Student: A tyrosine near the end of the target chain stands out at this site, offering both its ring and its backbone to a 63-residue minibinder. The target is a phosphoesterase from Eubacteriales.

Target: MKVLVMSDTHGYLTNAMRAIEKNPDVEIIIHLGDYCRDVADLEQLYPDKKFEYVYGNSDFGVGTVEAEKTLEIEGRRVFLTHGHKYSVKWDLDRIIARAEIENAHIALYGHTHVALIDQVCDRMVLNPGSISESRSNLSESYAILDITPEKIDAEFFYI

Starting binder: MREYVFPNVKNRADLRRKIEAAGLDPYIPQLTRTFTPTISNVEISFEVDDNGEIVRSRYRQPQ

Structure prediction before any mutation:
């Protein structure tokens, strides 16, 4: 099963819309916050997509939106966080430790606006980058996960 | 568009060495920042446009 992962839209939807429209066969869209209210707009534009989302450090008054959650996709546990609660701008030790507690096969985070993938033993950590404002020497980005019962492959797309 | 594929990447130092051996040194900062495998046996690939800009990169776990 393929899943689209984006983060840090910050009210700029043009690239998010392009990413969704370039991947019409992807049914699940993950948004990692900043701003989770952007997901409400995307849901109206793409009512056939399933959005899974969490709030970020710049999201306030979020109602029932969770800070973190774990999905099960193809028997793989996918942990979602914006990452601001784990000091991800400093290092990844805290998010990796949380992924172990959650028994997650992959932890998805945002916040840094830097596309990244790392693997420690059997646990993956991935940031899709910011789809609105990259803070690396690569452009704005999103990721596609290909999740099977046996493995998770990742592909980054740079806009 | 051109695609470059590096099978059996073991860690970040091995990725750097493979990129260097292929004569693709200008891409090292971009790729080693994104792909930080500690210990793995993965396939890493990337695709560049006609301007030499990376438009896609991929991390594939072994079977």

How do they meet?

Tutor: Every structure and binding effect here is predicted, and none is measured. That tyrosine is Tyr158; residues we discuss numbered above 100 are the target's, the rest the binder's. The binder's third strand pairs with target Ala154 through Tyr158, while its second helix and the following loop lie against Ile117, Asn137 and Leu138. Each step mutates the parent, the best design so far.

Student: What about alanine in place of Gln61?

Tutor: This loop glutamine hydrogen-bonds to Gln119 and the Ile152 backbone, and its own backbone bonds to Lys151 and Asp153. The mutation is expected to hurt. Alanine only grazes the target, so the lost polar network is the likely cost.

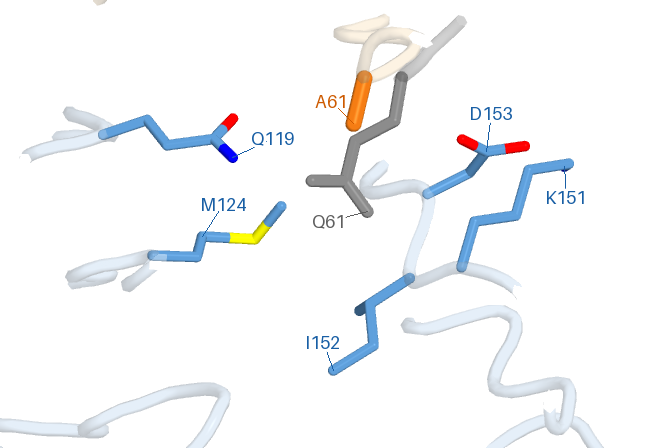
Alanine (orange) in place of Gln61 (gray), with target Gln119, Lys151, Ile152 and Asp153 in blue. Here and below, any dashes link polar atoms that lie close in one sampled model; the text follows the consensus of the predictions, so the two can differ.

Student: Glutamine in place of Thr34?

Tutor: Thr34, in the second helix, bonds backbone to backbone with Ile117. Little change is expected. Glutamine keeps that bond, adds one to the Ala115 backbone and touches Leu138, apparently without net benefit. The parent stays.

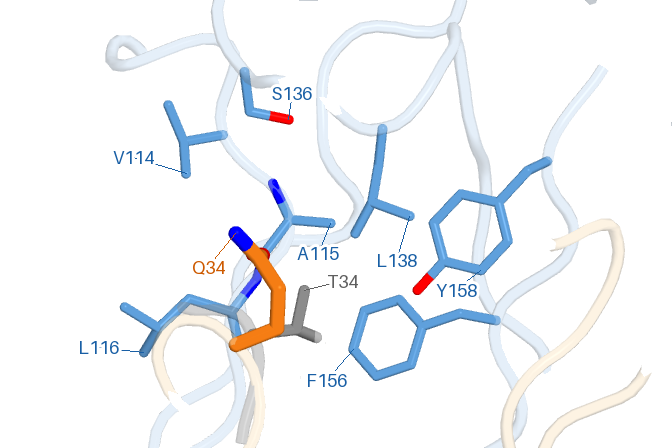
Glutamine in place of Thr34, near target Ala115 and Leu138.

Student: And tyrosine in place of Arg33?

Tutor: This helix arginine rests against Val114, and the swap is expected to hurt. Tyrosine only brushes Ile117 and Asp118, and binder Gln30 loses its bond to Asn137, suggesting that the helix shifts.

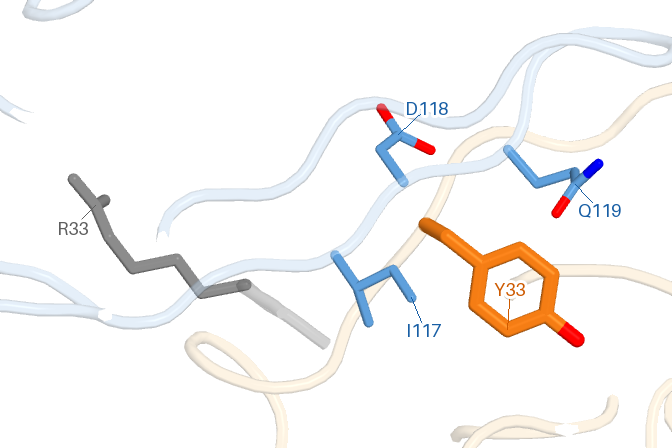
Tyrosine in place of Arg33, with the old binder laid onto the new pose, near target Ile117 and Asp118.

Student: Arginine in place of Gln63?

Tutor: The terminal glutamine has no lasting target contact. The expected effect is neutral. Arginine finds no steady partner either, which probably explains it.

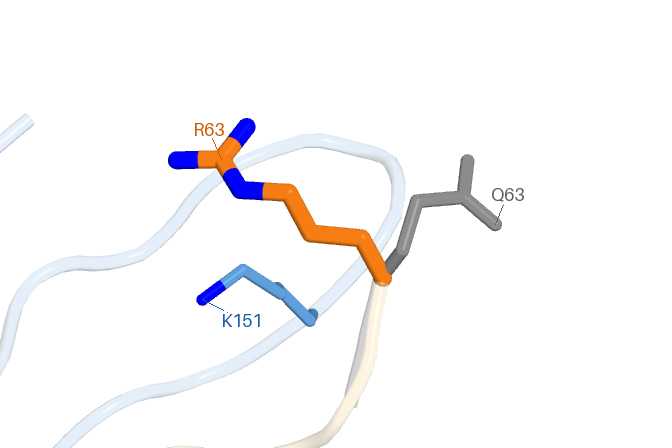
Arginine in place of Gln63, near target Lys151.

Student: How does tyrosine in place of Gln61 fare?

Tutor: It replaces the glutamine linking Gln119 with Lys151 through Asp153, and is expected to hurt. The ring lies against Ile117, Gln119 and Met124, but that packing seems a poor substitute for the lost hydrogen bonds. Binder Thr36 also loses its backbone bond to Ile117.

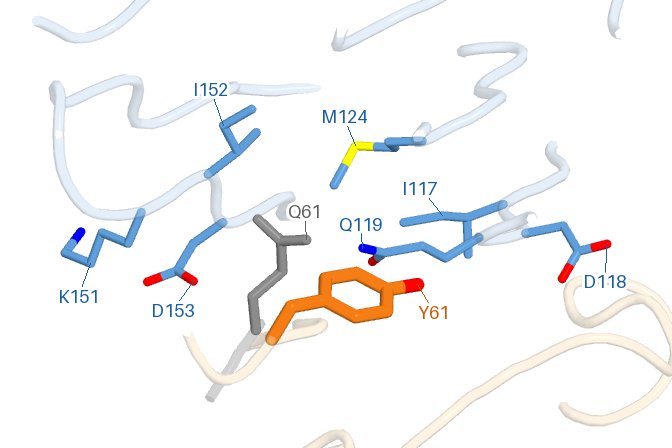
Tyrosine in place of Gln61, near target Ile117, Gln119 and Met124.

Student: Glycine in place of Gln30?

Tutor: From the second helix, Gln30 covers Asn137 and Leu138 and bonds to the Asn137 backbone. Glycine is expected to hurt. It hardly reaches either residue, and its flexibility may also weaken the helix.

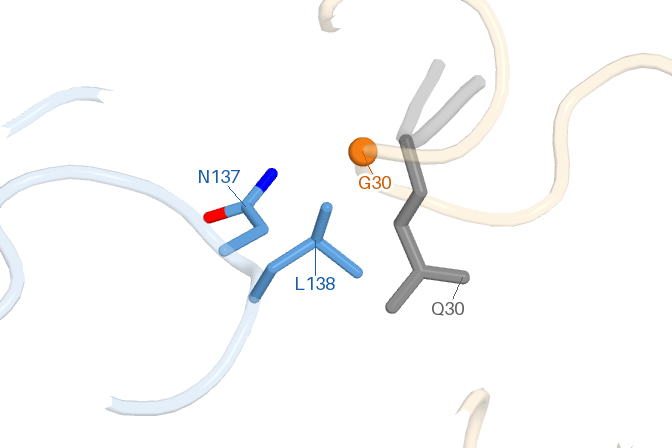
Glycine in place of Gln30, beside target Asn137 and Leu138.

Student: Leucine in place of Phe35?

Tutor: This loop phenylalanine leans on Ile117. Binding is expected to stay about level. Leucine makes only faint contact there, so the full ring appears dispensable when another hydrophobic group replaces it.

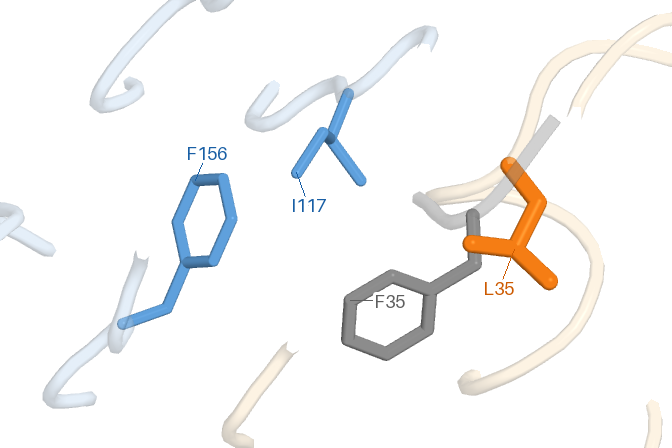
Leucine in place of Phe35, near target Ile117 and Phe156.

Student: What happens with glutamate in place of Ser57?

Tutor: Ser57, in the third strand, pairs with the Phe156 backbone and both touches and hydrogen-bonds to Tyr158. This step is expected to hurt. Glutamate keeps those contacts, but binder Gln30 and Thr34 lose their bonds to the target. Accommodating the longer, charged side chain may displace the helix.

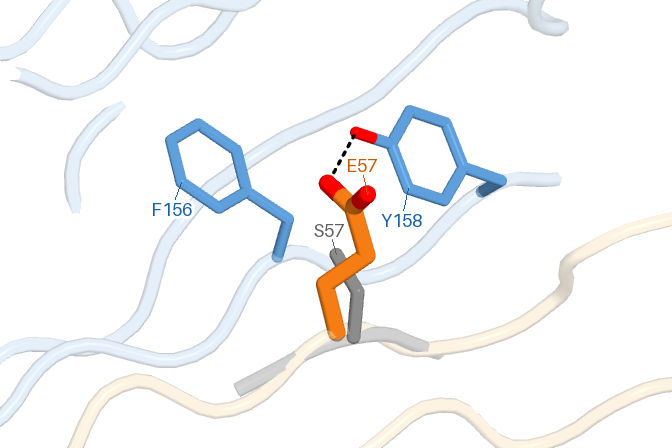
Glutamate in place of Ser57, beside target Phe156 and Tyr158.

Student: Methionine in place of Gln61?

Tutor: Glutamine's bonds to Gln119 and Lys151 through Asp153 are again at stake. Methionine is expected to hurt. It settles against Gln119 and Met124 without those bonds, suggesting that similar length cannot replace the amide.

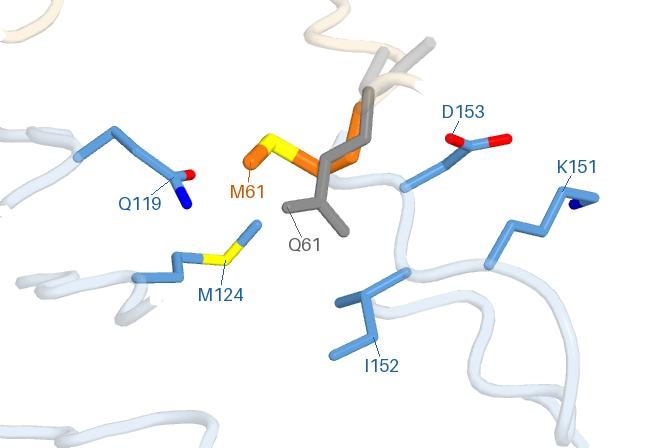
Methionine in place of Gln61, near target Gln119 and Met124.

Student: Asparagine in place of Arg58?

Tutor: This strand arginine lies against Glu155. No real difference is expected. Asparagine touches the same residue, so the positive charge seems unnecessary in this parent.

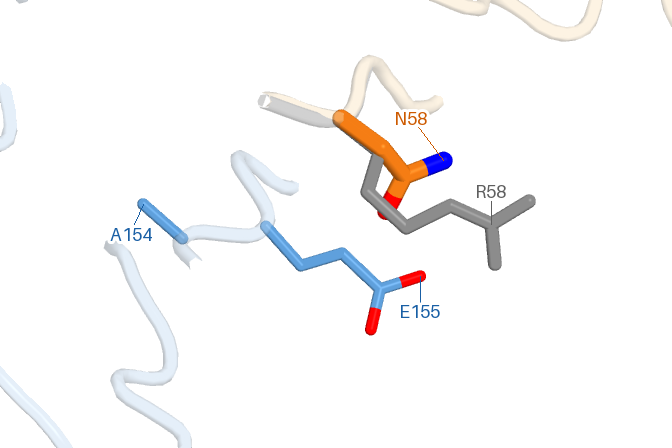
Asparagine in place of Arg58, beside target Ala154 and Glu155.

Student: Phenylalanine in place of Ile54?

Tutor: Just before the third strand, Ile54 nestles against Leu138 and Tyr158. The mutation is expected to hurt. Phenylalanine touches the same pair, so the contacts don't explain the result; its shape may fit less well.

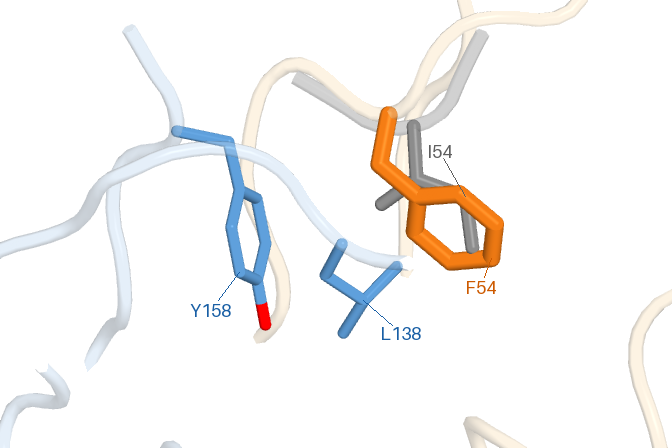
Phenylalanine in place of Ile54, beside target Leu138 and Tyr158.

Student: And glutamate in place of Phe35?

Tutor: Trading the ring that leans on Ile117 for an acid is expected to hurt. Glutamate holds no stable contact, and binder Gln30 and Thr34 lose their hydrogen bonds to the target. Since leucine is tolerated, hydrophobic character probably helps seat this segment.

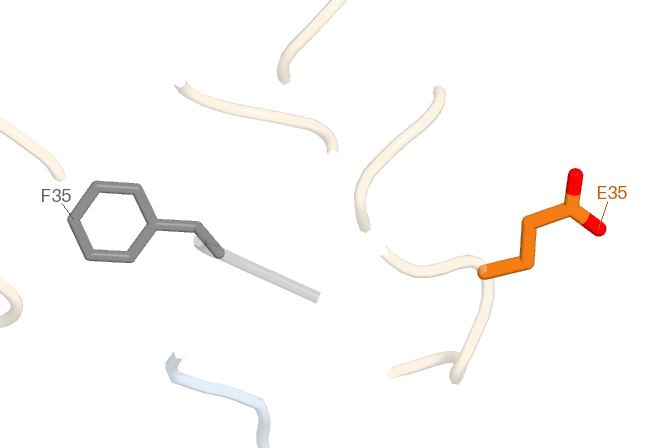
Glutamate in place of Phe35, with the old binder laid onto the new pose and no target residue near enough to draw.

Student: Valine in place of Ser57?

Tutor: Serine bonds to Phe156 and Tyr158 within the paired strand. Valine is expected to hurt badly. No reliable bound arrangement emerges, so there are no contacts to interpret. Together with glutamate, it hints that this spot needs a small, polar side chain.

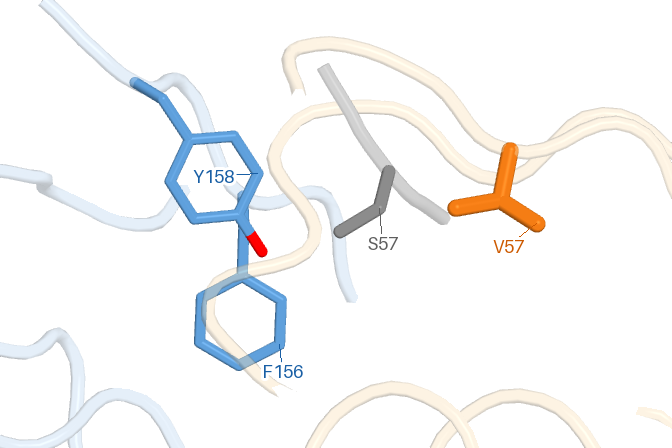
Valine in place of Ser57, with the variant laid onto the parent's pose, near target Phe156 and Tyr158.

Student: Tyrosine in place of Thr34?

Tutor: Threonine's contact is its backbone bond with Ile117, and the change is expected to be neutral. Tyrosine keeps that bond and reaches Val114 and Ser136, while binder Thr36 loses its hold on Ile117 and Asp118. Gains and losses may cancel. The parent is still the starting design.

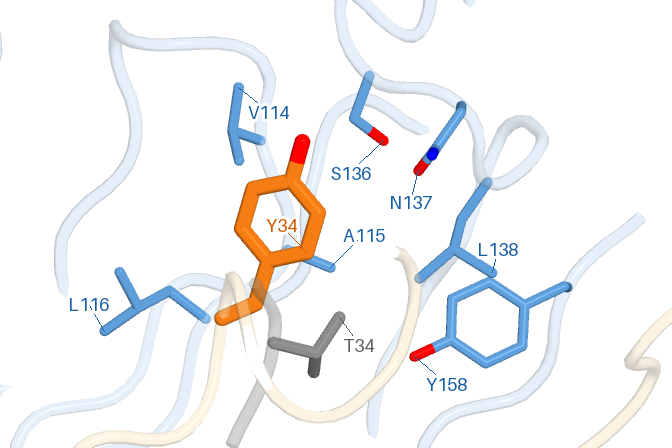
Tyrosine in place of Thr34, near target Val114 and Ser136.

Student: Glutamine in place of Arg33?

Tutor: Arginine touches only Val114. Glutamine is expected to help. It keeps that contact, adds Ser136 and hydrogen-bonds to the Asn137 backbone. The shorter, neutral amide seems to suit this target loop better than arginine or tyrosine does. This design becomes the parent.

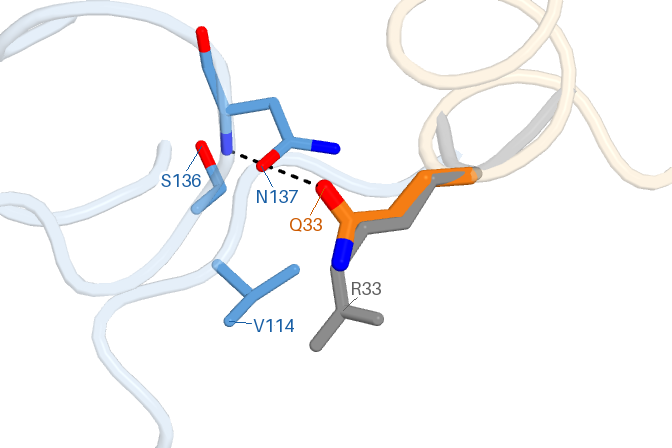
Glutamine in place of Arg33, beside target Val114, Ser136 and Asn137.

Student: What about glycine in place of Thr36?

Tutor: This loop threonine bonds to the Ile117 backbone through both its backbone and its side chain, and touches Asp118. The mutation is expected to help greatly. Glycine keeps only the backbone bond, but the backbones of binder Thr38 and Ile39 now bond to Asp118. Less bulk and more freedom to bend probably let the loop draw closer. The parent now carries Gln33 and Gly36.

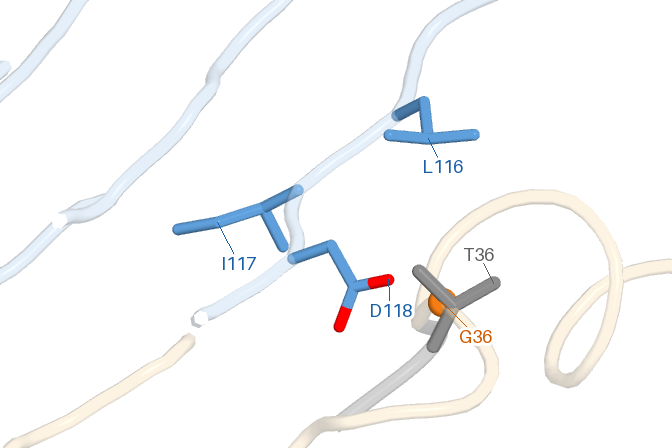
Glycine in place of Thr36, beside target Leu116, Ile117 and Asp118.

Student: Tyrosine in place of Gln30?

Tutor: Gln30 still covers Asn137 and Leu138 and bonds to the Asn137 backbone. Expected binding hardly moves. Tyrosine covers both without the bond, and binder Gln33 loses its own bond there. Set beside the glycine result, this suggests that packing is what matters at position 30. The parent keeps glutamine.

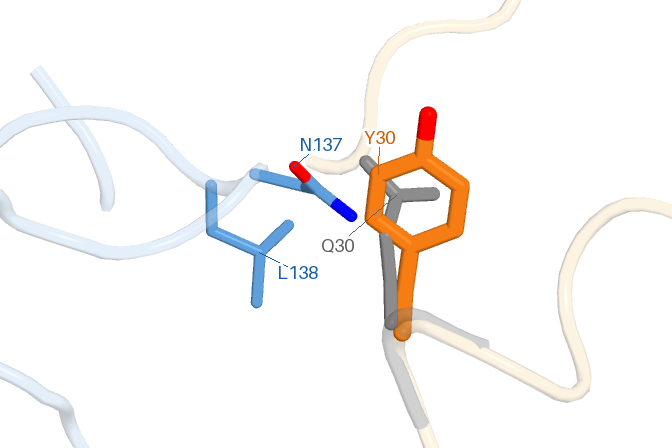
Tyrosine in place of Gln30, beside target Asn137 and Leu138.

Student: Phenylalanine in place of Thr34?

Tutor: In this parent, threonine touches Phe156 as well as bonding to Ile117. The substitution is expected to hurt. Phenylalanine keeps the bond and contacts Ala115, Leu116, Ile117, Leu138 and Phe156, so the contacts offer no clear explanation. Size alone is doubtful too, since tyrosine is tolerated, though in the earlier parent and against different neighbours.

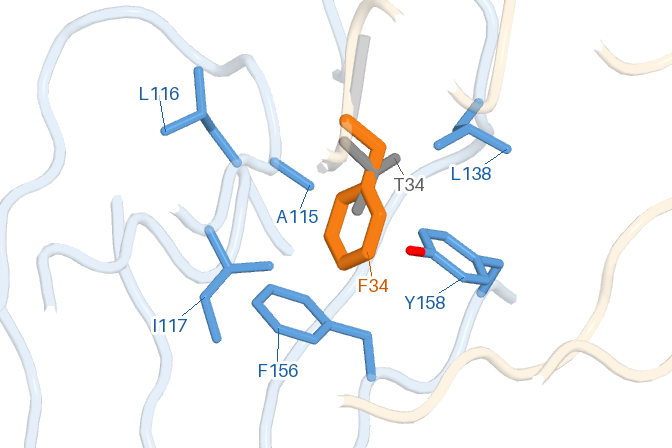
Phenylalanine in place of Thr34, among target Ala115, Leu116, Ile117, Leu138 and Phe156.

Student: Lysine in place of Ile54?

Tutor: Isoleucine sits against Leu138 and Tyr158, and lysine is expected to hurt severely. It reaches both, but binder Gln30 loses its contacts with Asn137 and Leu138. A charge beside this hydrophobic patch is probably costly and may unsettle the neighbouring helix.

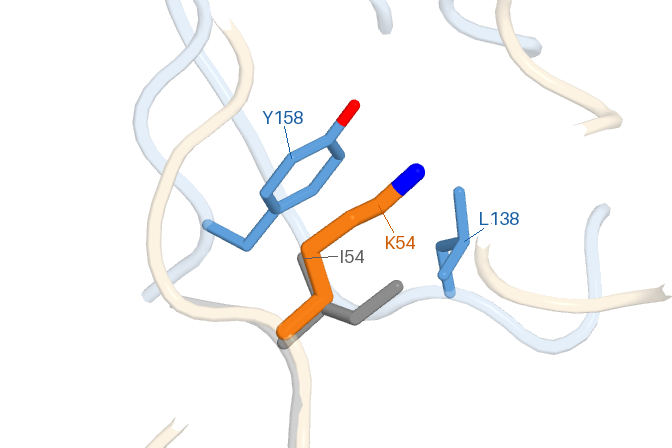
Lysine in place of Ile54, beside target Leu138 and Tyr158.

Student: Which design comes out best overall?

Tutor: The one with glutamine in place of Arg33 and glycine in place of Thr36. It is predicted to bind far better than the start, with a confidently modelled interface.

Its sequence: MREYVFPNVKNRADLRRKIEAAGLDPYIPQLTQTFGPTISNVEISFEVDDNGEIVRSRYRQPQ

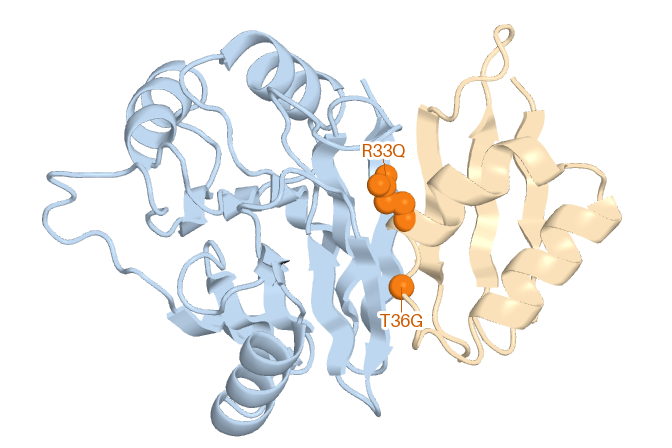
The final complex, target pale blue and binder pale orange, with the changed residues Gln33 and Gly36 as orange spheres.

Student: So what does this target want from a binder?

Tutor: The predictions favor backbone pairing along two stretches: binder Val55, Ser57 and Tyr59 with target Tyr158, Phe156 and Ala154, and binder Thr34 and Gly36 with target Ile117. Glycine at 36 brings the largest expected gain, apparently by letting the following loop bond to Asp118.

Among side chains, they favor glutamine at 33 to reach the Asn137 backbone, glutamine at 61 for the polar contacts around Ile152, a small serine at 57, and isoleucine at 54 against Leu138 and Tyr158. Position 30 seems to need enough bulk to cover Asn137 and Leu138, and position 35 something hydrophobic. Positions 58 and 63 each tolerate the one mutation tried.

They weigh most heavily against valine at 57 and lysine at 54, and also disfavor glutamate at 35 or 57, tyrosine at 33, and phenylalanine at 34 or 54. In these models, adding side-chain contacts is no guarantee of a gain, and a close backbone fit appears to count for more.